Nanobody substitutions against a Runella DUF86 protein

The target is the DUF86 domain-containing protein from Runella: MKSDLLYLEHIQGCLLTIIEYTEEVSLEQFMQQRMIQDACIRQFEVMGEATKRVSMELREKYPSIKWKQMAGFRDRLIHDYLNVDLDLVWNASKYTSISLLIEIEEVLRVEINNEQTN

The starting nanobody, numbered sequentially along its chain, is: QVQLQESGGGLVQAGGSLRLSCAASERISRFVYWGWFRQAPGREREFLAQILLKISYTYYAESVKDRTTISRDNAKNTVYLEMNNLNADDTGIYFCAATTSKRLRLYDDFEYWGQGTQVTVSS

Structure prediction before any mutation:
Amino acid sequence: MKSDLLYLEHIQGCLLTIIEYTEEVSLEQFMQQRMIQDACIRQFEVMGEATKRVSMELREKYPSIKWKQMAGFRDRLIHDYLNVDLDLVWNASKYTSISLLIEIEEVLRVEINNEQTN
Amino acid sequence: QVQLQESGGGLVQAGGSLRLSCAASERISRFVYWGWFRQAPGREREFLAQILLKISYTYYAESVKDRTTISRDNAKNTVYLEMNNLNADDTGIYFCAATTSKRLRLYDDFEYWGQGTQVTVSS
Repeated sequence: MKSDLLYLEHIQGCLLTIIEYTEEVSLEQFMQQRMIQDACIRQFEVMGEATKRVSMELREKYPSIKWKQMAGFRDRLIHDYLNVDLDLVWNASKYTSISLLIEIEEVLRVEINNEQTN
Repeated sequence: QVQLQESGGGLVQAGGSLRLSCAASERISRFVYWGWFRQAPGREREFLAQILLKISYTYYAESVKDRTTISRDNAKNTVYLEMNNLNADDTGIYFCAATTSKRLRLYDDFEYWGQGTQVTVSS
């Protein structure tokens, strides 16, 4: 479980970074700036890799979290070989990242408290 | 160099309310997390509240959550702690804290701390 906290913290860090990248960025600016687009997609990919390393034991403890979808999140944003769904990337970066972050913050809070009491 | 300064402490009557302010030498939005802690004489520092500033997500210690509020005012560049229904056990030195770390695992892993303000609850 101690390595699970490490991977959860990596997921948290990716989500915070995405929120920072899109802070005060309008949809119009986002659609025009490939660097921000690519940076957000990369963070979702890193989030997916960290999610794959979270133990099955922890994932089963929190079944309401969509672990499988998080693990493959980059693939959901990219439809085919050459197409990136930029509207989906925007919505994921601006809105989905916040809801995921809240879920991860709750898991971290519970798991840290359990280690301190056990 | 980051400097945090608490204010609003002092003598409070039992059953009364506390409102503490934390001023920072930099914009409060440069930090990821803000927190409030306290320390009674002879005891370890106790976590009270924290806020994840960018999304205003708050978390409170179970022992005080029903009477405590952490908040912020960006225009005044200030983070606040309010606590109601005080009793003698609330006496101690209150600290605000902040961190730029995105990987806050433990409550007392904050990077920056104020000097503290004394709160004394009398009957």

All structures, and all judgments of whether a substitution helps or harms binding, are computed rather than measured.

The starting nanobody is the first template, and it receives L52G and Y57G in CDR2. L52 rests on target L16, L101 and E105, while Y57 lies against target I102 and E105 and hydrogen-bonds to E106. Predicted binding is far weaker, and no reliable pose emerges. Two glycines probably remove packing surface and loosen the loop.

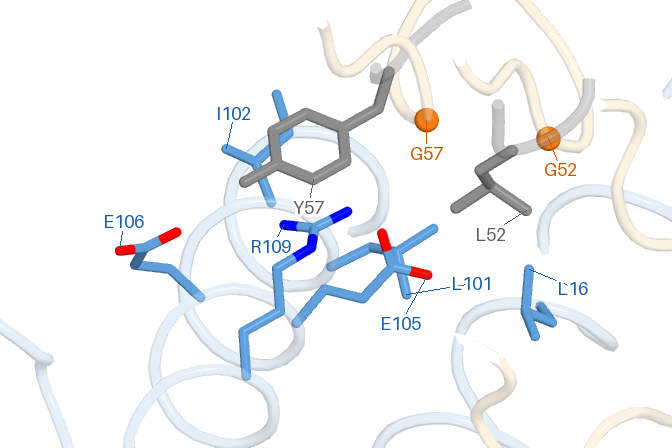
L52G and Y57G are shown with old side chains gray, new residues orange and target L16, L101, I102, E105 and E106 blue. These views use one predicted model apiece and draw its polar contacts as dashes; the discussion ignores those that don't recur across predictions.

Y33N and Y59W replace two tyrosines. Y33, in CDR1, hydrogen-bonds to target Q12 and E105, and Y59, in CDR2, leans on target R109 and hydrogen-bonds to N113. The mutant greatly underperforms in silico and cannot be placed confidently. Asparagine may be too short to reach both partners, or tryptophan too bulky.

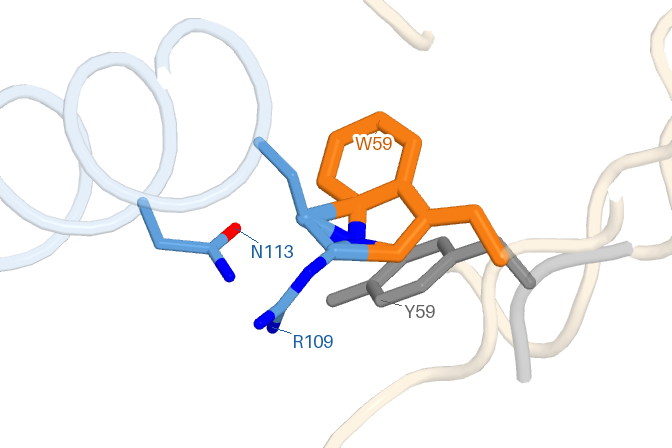
Y59W is shown beside target R109 and N113.

I55L alters a CDR2 contact with target I98 and L101, and Y59L removes the ring next to target R109 and N113. The pair is predicted to diminish binding sharply, leaving the pose uncertain. Both leucines are hydrophobic, so shape or the lost hydroxyl may matter.

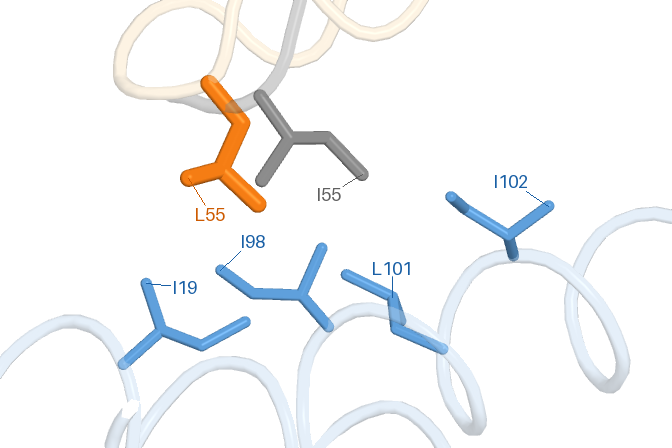
I55L appears among target I19, I98, L101 and I102.

Y57R changes the tyrosine on target I102, E105 and E106, while R103P changes a CDR3 residue that only grazes target E9, H10 and Q12. Predicted binding is much weaker, with no dependable pose. Arginine might suit the nearby glutamates, but proline could distort CDR3.

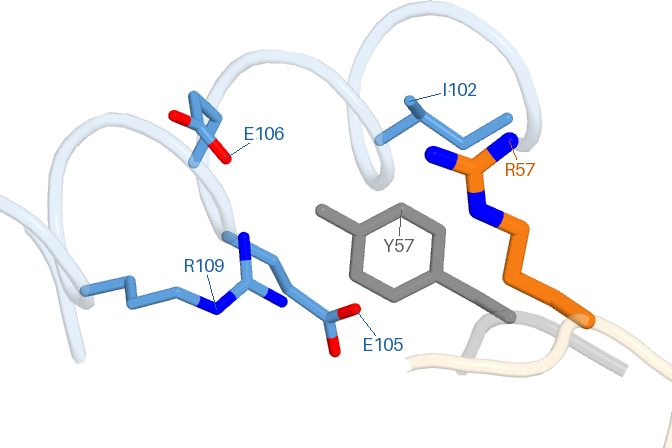
Y57R faces target I102, E105, E106 and R109.

I55W and Y59W enlarge the side chains that meet target I98 and L101, and R109 and N113, respectively. This mutant underperforms badly in silico. Its placement is unresolved, so crowding by the large rings is only a guess.

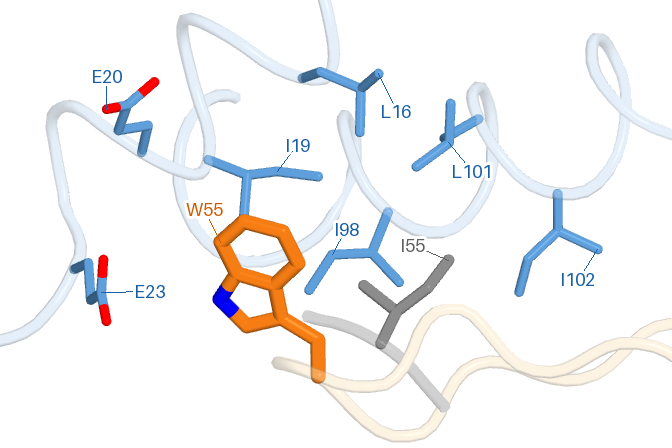
I55W is drawn with target residues including I19, I98, L101 and I102.

Y59I and the CDR3 substitution Y107F replace both tyrosines that hydrogen-bond to target N113. Predicted binding is weaker, and the pose is unreliable. Neither new side chain can form that bond, which may contribute.

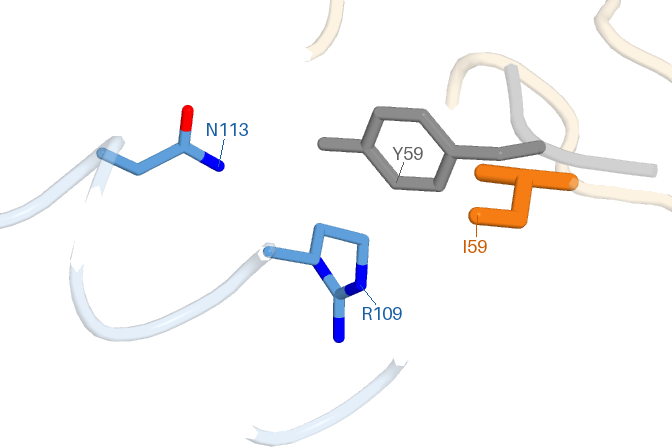
Y59I sits near target R109 and N113.

Y33G removes the side chain bonded to target Q12 and E105, and I55V shortens the one against target I98 and L101. Together they are predicted to diminish binding greatly. No convincing complex forms, plausibly because polar and hydrophobic contacts are reduced at once.

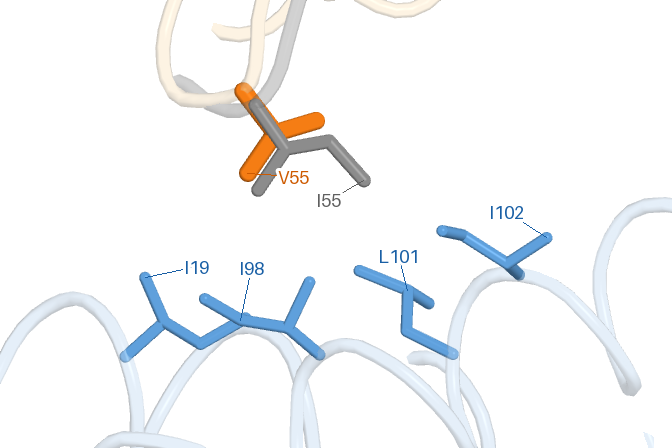
I55V is laid onto the template's pose beside target I19, I98, L101 and I102.

Y57W swaps the ring at target I102, E105 and E106, and Y107K replaces a partner of target N113. Predicted binding is about the same, so the template stays. W57 still covers target I102 and E105 but loses the E106 bond, and K107 finds no lasting contact. Both original hydrogen bonds therefore seem dispensable.

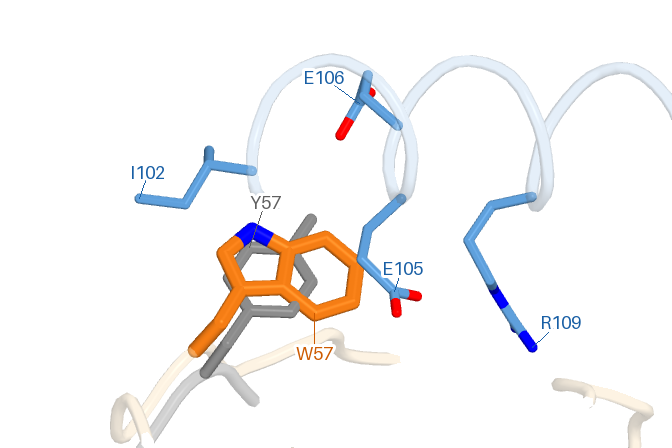
Y57W is shown against target I102, E105, E106 and R109.

Y57M and Y59P replace the tyrosines lying along the target helix from I102 to N113. The mutant underperforms in silico and has no trustworthy pose. Proline may disturb the nanobody's strand, in addition to the loss of both rings.

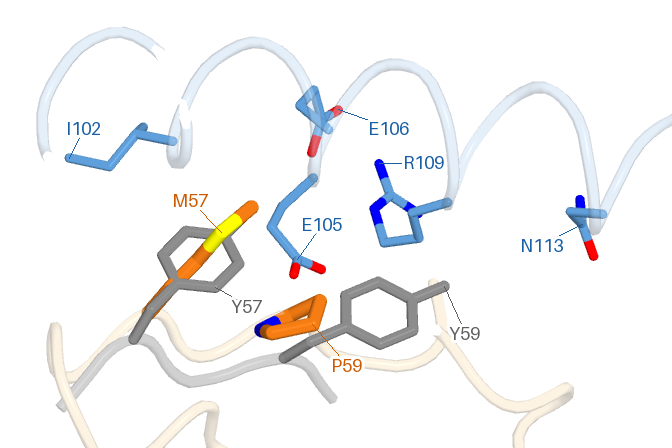
Y57M and Y59P appear along target I102, E105, E106, R109 and N113.

Y33Q changes the partner of target Q12 and E105. It comes with K102P, at a CDR3 lysine that touches target L16, hydrogen-bonds to T17 and forms a salt bridge with E20. Predicted binding is far weaker, and the new contacts are uncertain. Proline cannot supply lysine's charge, and glutamine probably cannot pack like tyrosine.

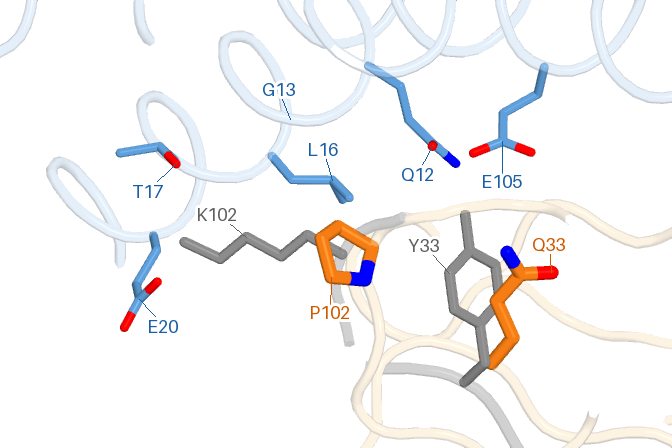
K102P and Y33Q are drawn with target Q12, L16, T17, E20 and E105.

I55T makes the contact with target I98 and L101 more polar, while Y59F removes the hydroxyl from the partner of target N113. In silico, the mutant underperforms by a wide margin and lacks a settled pose. Either a hydroxyl in a hydrophobic patch or the missing hydrogen bond could be responsible.

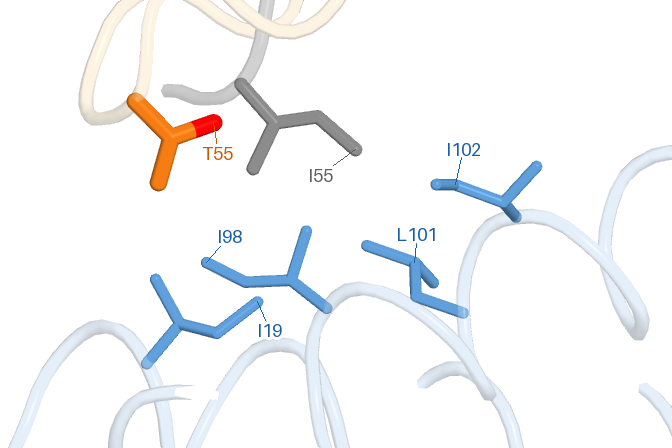
I55T is shown with target I19, I98, L101 and I102.

Y57S shrinks the residue on target I102, E105 and E106, and L104I reshapes a CDR3 residue that brushes target Q12. Predicted binding is essentially unchanged, and the template is kept. S57 makes no steady contact, while I104 still brushes Q12. Nanobody L52 also loses target E105, and I55 loses target L101. The ring at position 57 appears less important than its contacts suggest.

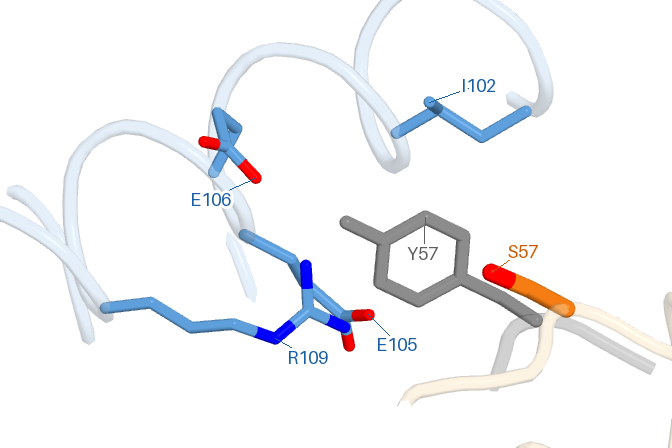
Y57S appears opposite target I102, E105, E106 and R109.

L104F and L106Y put aromatic rings into CDR3, where L104 skims target Q12 and L106 skims target I112 and Q116. The pair is predicted to boost binding, and this mutant becomes the template. F104 makes a backbone hydrogen bond with target Q12, Y106 settles against target I112, and nanobody I55 gains target I102. The larger residues may seat the loop better, though neither can be credited alone.

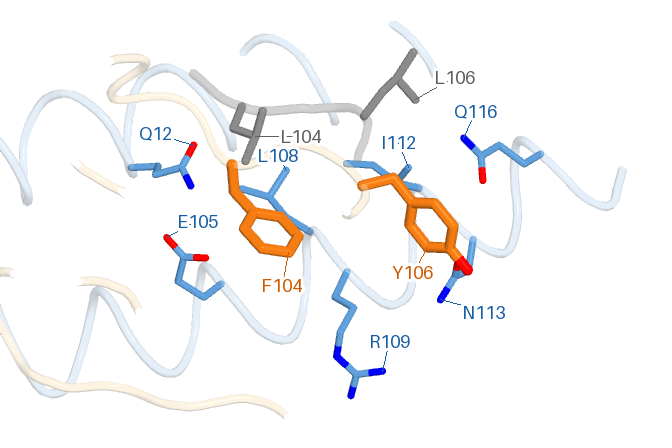
L104F and L106Y are shown with target residues including Q12, L108, I112 and Q116.

K54N and Y106H are made on this template. K54, in CDR2, touches target I19 and forms a salt bridge with E23, while Y106 rests on target I112. Predicted binding is weaker. Both replacements barely reach those partners, and nanobody I55 loses target L101 and I102. Lost charge pairing and looser packing are likely causes.

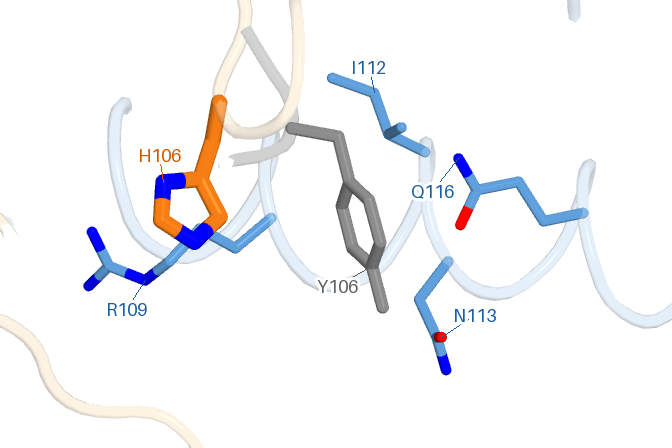
Y106H is drawn near target R109, I112, N113 and Q116.

F104K and Y106F change the residues meeting target Q12 and I112, respectively. The mutant performs about as well as the template in silico and is not adopted. K104 keeps the backbone bond and F106 keeps the packing, though nanobody K54 loses target I19. This suggests that position 104 needs no ring and position 106 no hydroxyl.

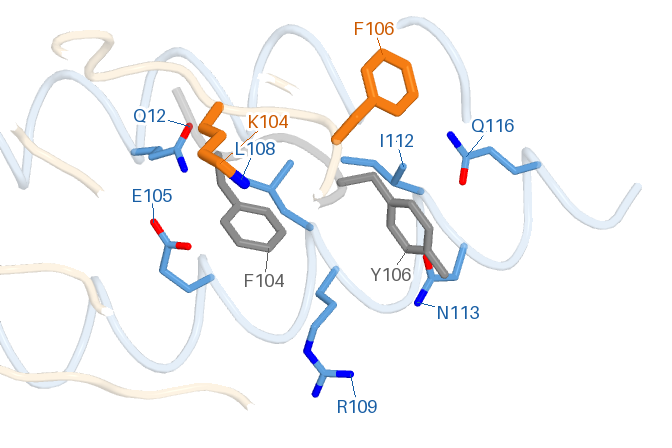
F104K and Y106F appear with target residues including Q12, L108, I112 and Q116.

V32Y enlarges a CDR1 residue lying on target L16, and Y107G removes a side chain that now only grazes target N113. Predicted binding is stronger, and both substitutions join the template. Y32 hydrogen-bonds to target E20, while G107 has no stable contact. Nanobody K54 shifts from target I19 to L16, I55 loses target I102, and nanobody D108 approaches the like-charged target E9. The new bond or a more flexible CDR3 may outweigh that repulsion.

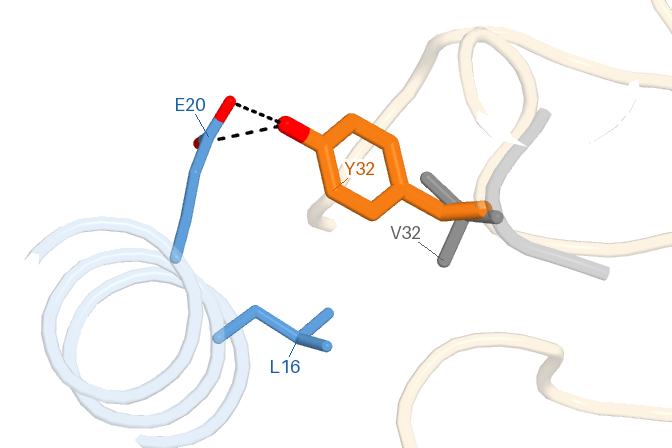
V32Y is shown beside target L16 and E20.

R103Y replaces an arginine now resting on target E9 and H10, and Y106F alters a ring now only brushing target I112, N113 and Q116. The mutant underperforms in silico and is set aside. Y103 lies against target E9 and G13, F106 stays peripheral, and nanobody D108 is no longer close to E9. Since F106 was tolerated earlier, losing the positive charge near target E9 is the likelier cause.

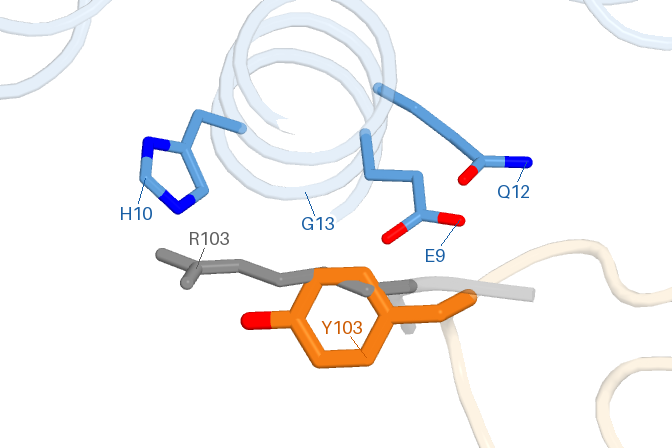
R103Y faces target E9, H10, Q12 and G13.

K54A trims the lysine that touches target L16 and pairs with E23, while Y59H changes the ring on target R109. They are predicted to diminish binding severely. A54 merely grazes target I19, H59 retains target R109, and nanobody D108 again leaves target E9. The lost salt bridge is a plausible cause, as with K54N, although histidine may contribute.

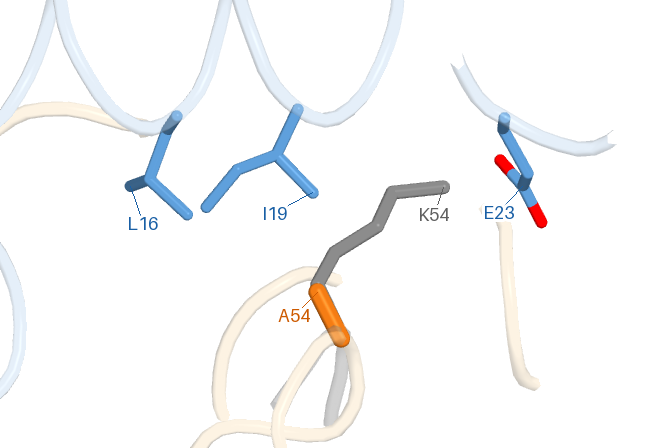
K54A is drawn with target L16, I19 and E23.

The best design carries V32Y, L104F, L106Y and Y107G. Its predicted binding is far stronger than the starting nanobody's, with moderate confidence in the modelled interface. Its sequence is: QVQLQESGGGLVQAGGSLRLSCAASERISRFYYWGWFRQAPGREREFLAQILLKISYTYYAESVKDRTTISRDNAKNTVYLEMNNLNADDTGIYFCAATTSKRFRYGDDFEYWGQGTQVTVSS

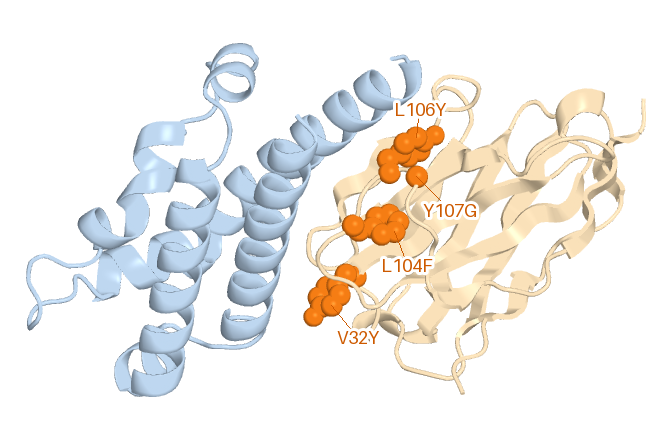
The final complex shows the target in pale blue, the nanobody in pale orange and the substituted side chains as orange spheres.

The predictions favor a binder that covers the target's hydrophobic helical surface and pairs with the surrounding glutamates. Nanobody L52 and I55 supply aliphatic packing on target L16, I98 and L101, and tyrosines at 32 and 33 supply hydrogen bonds to target E20, Q12 and E105. Positive side chains suit the edges, with K54 at target E23, K102 at target E20, and R103 and R105 at target E9. Tyrosine is the safest choice at 59, against target R109.

Nanobody positions 57, 104 and 107 accept varied side chains, and 106 suits tyrosine or phenylalanine. The predictions argue against introducing prolines at the interface, removing those positive charges, or replacing Y33, L52, I55 or Y59. Because every mutant carries two substitutions, each preference remains an inference.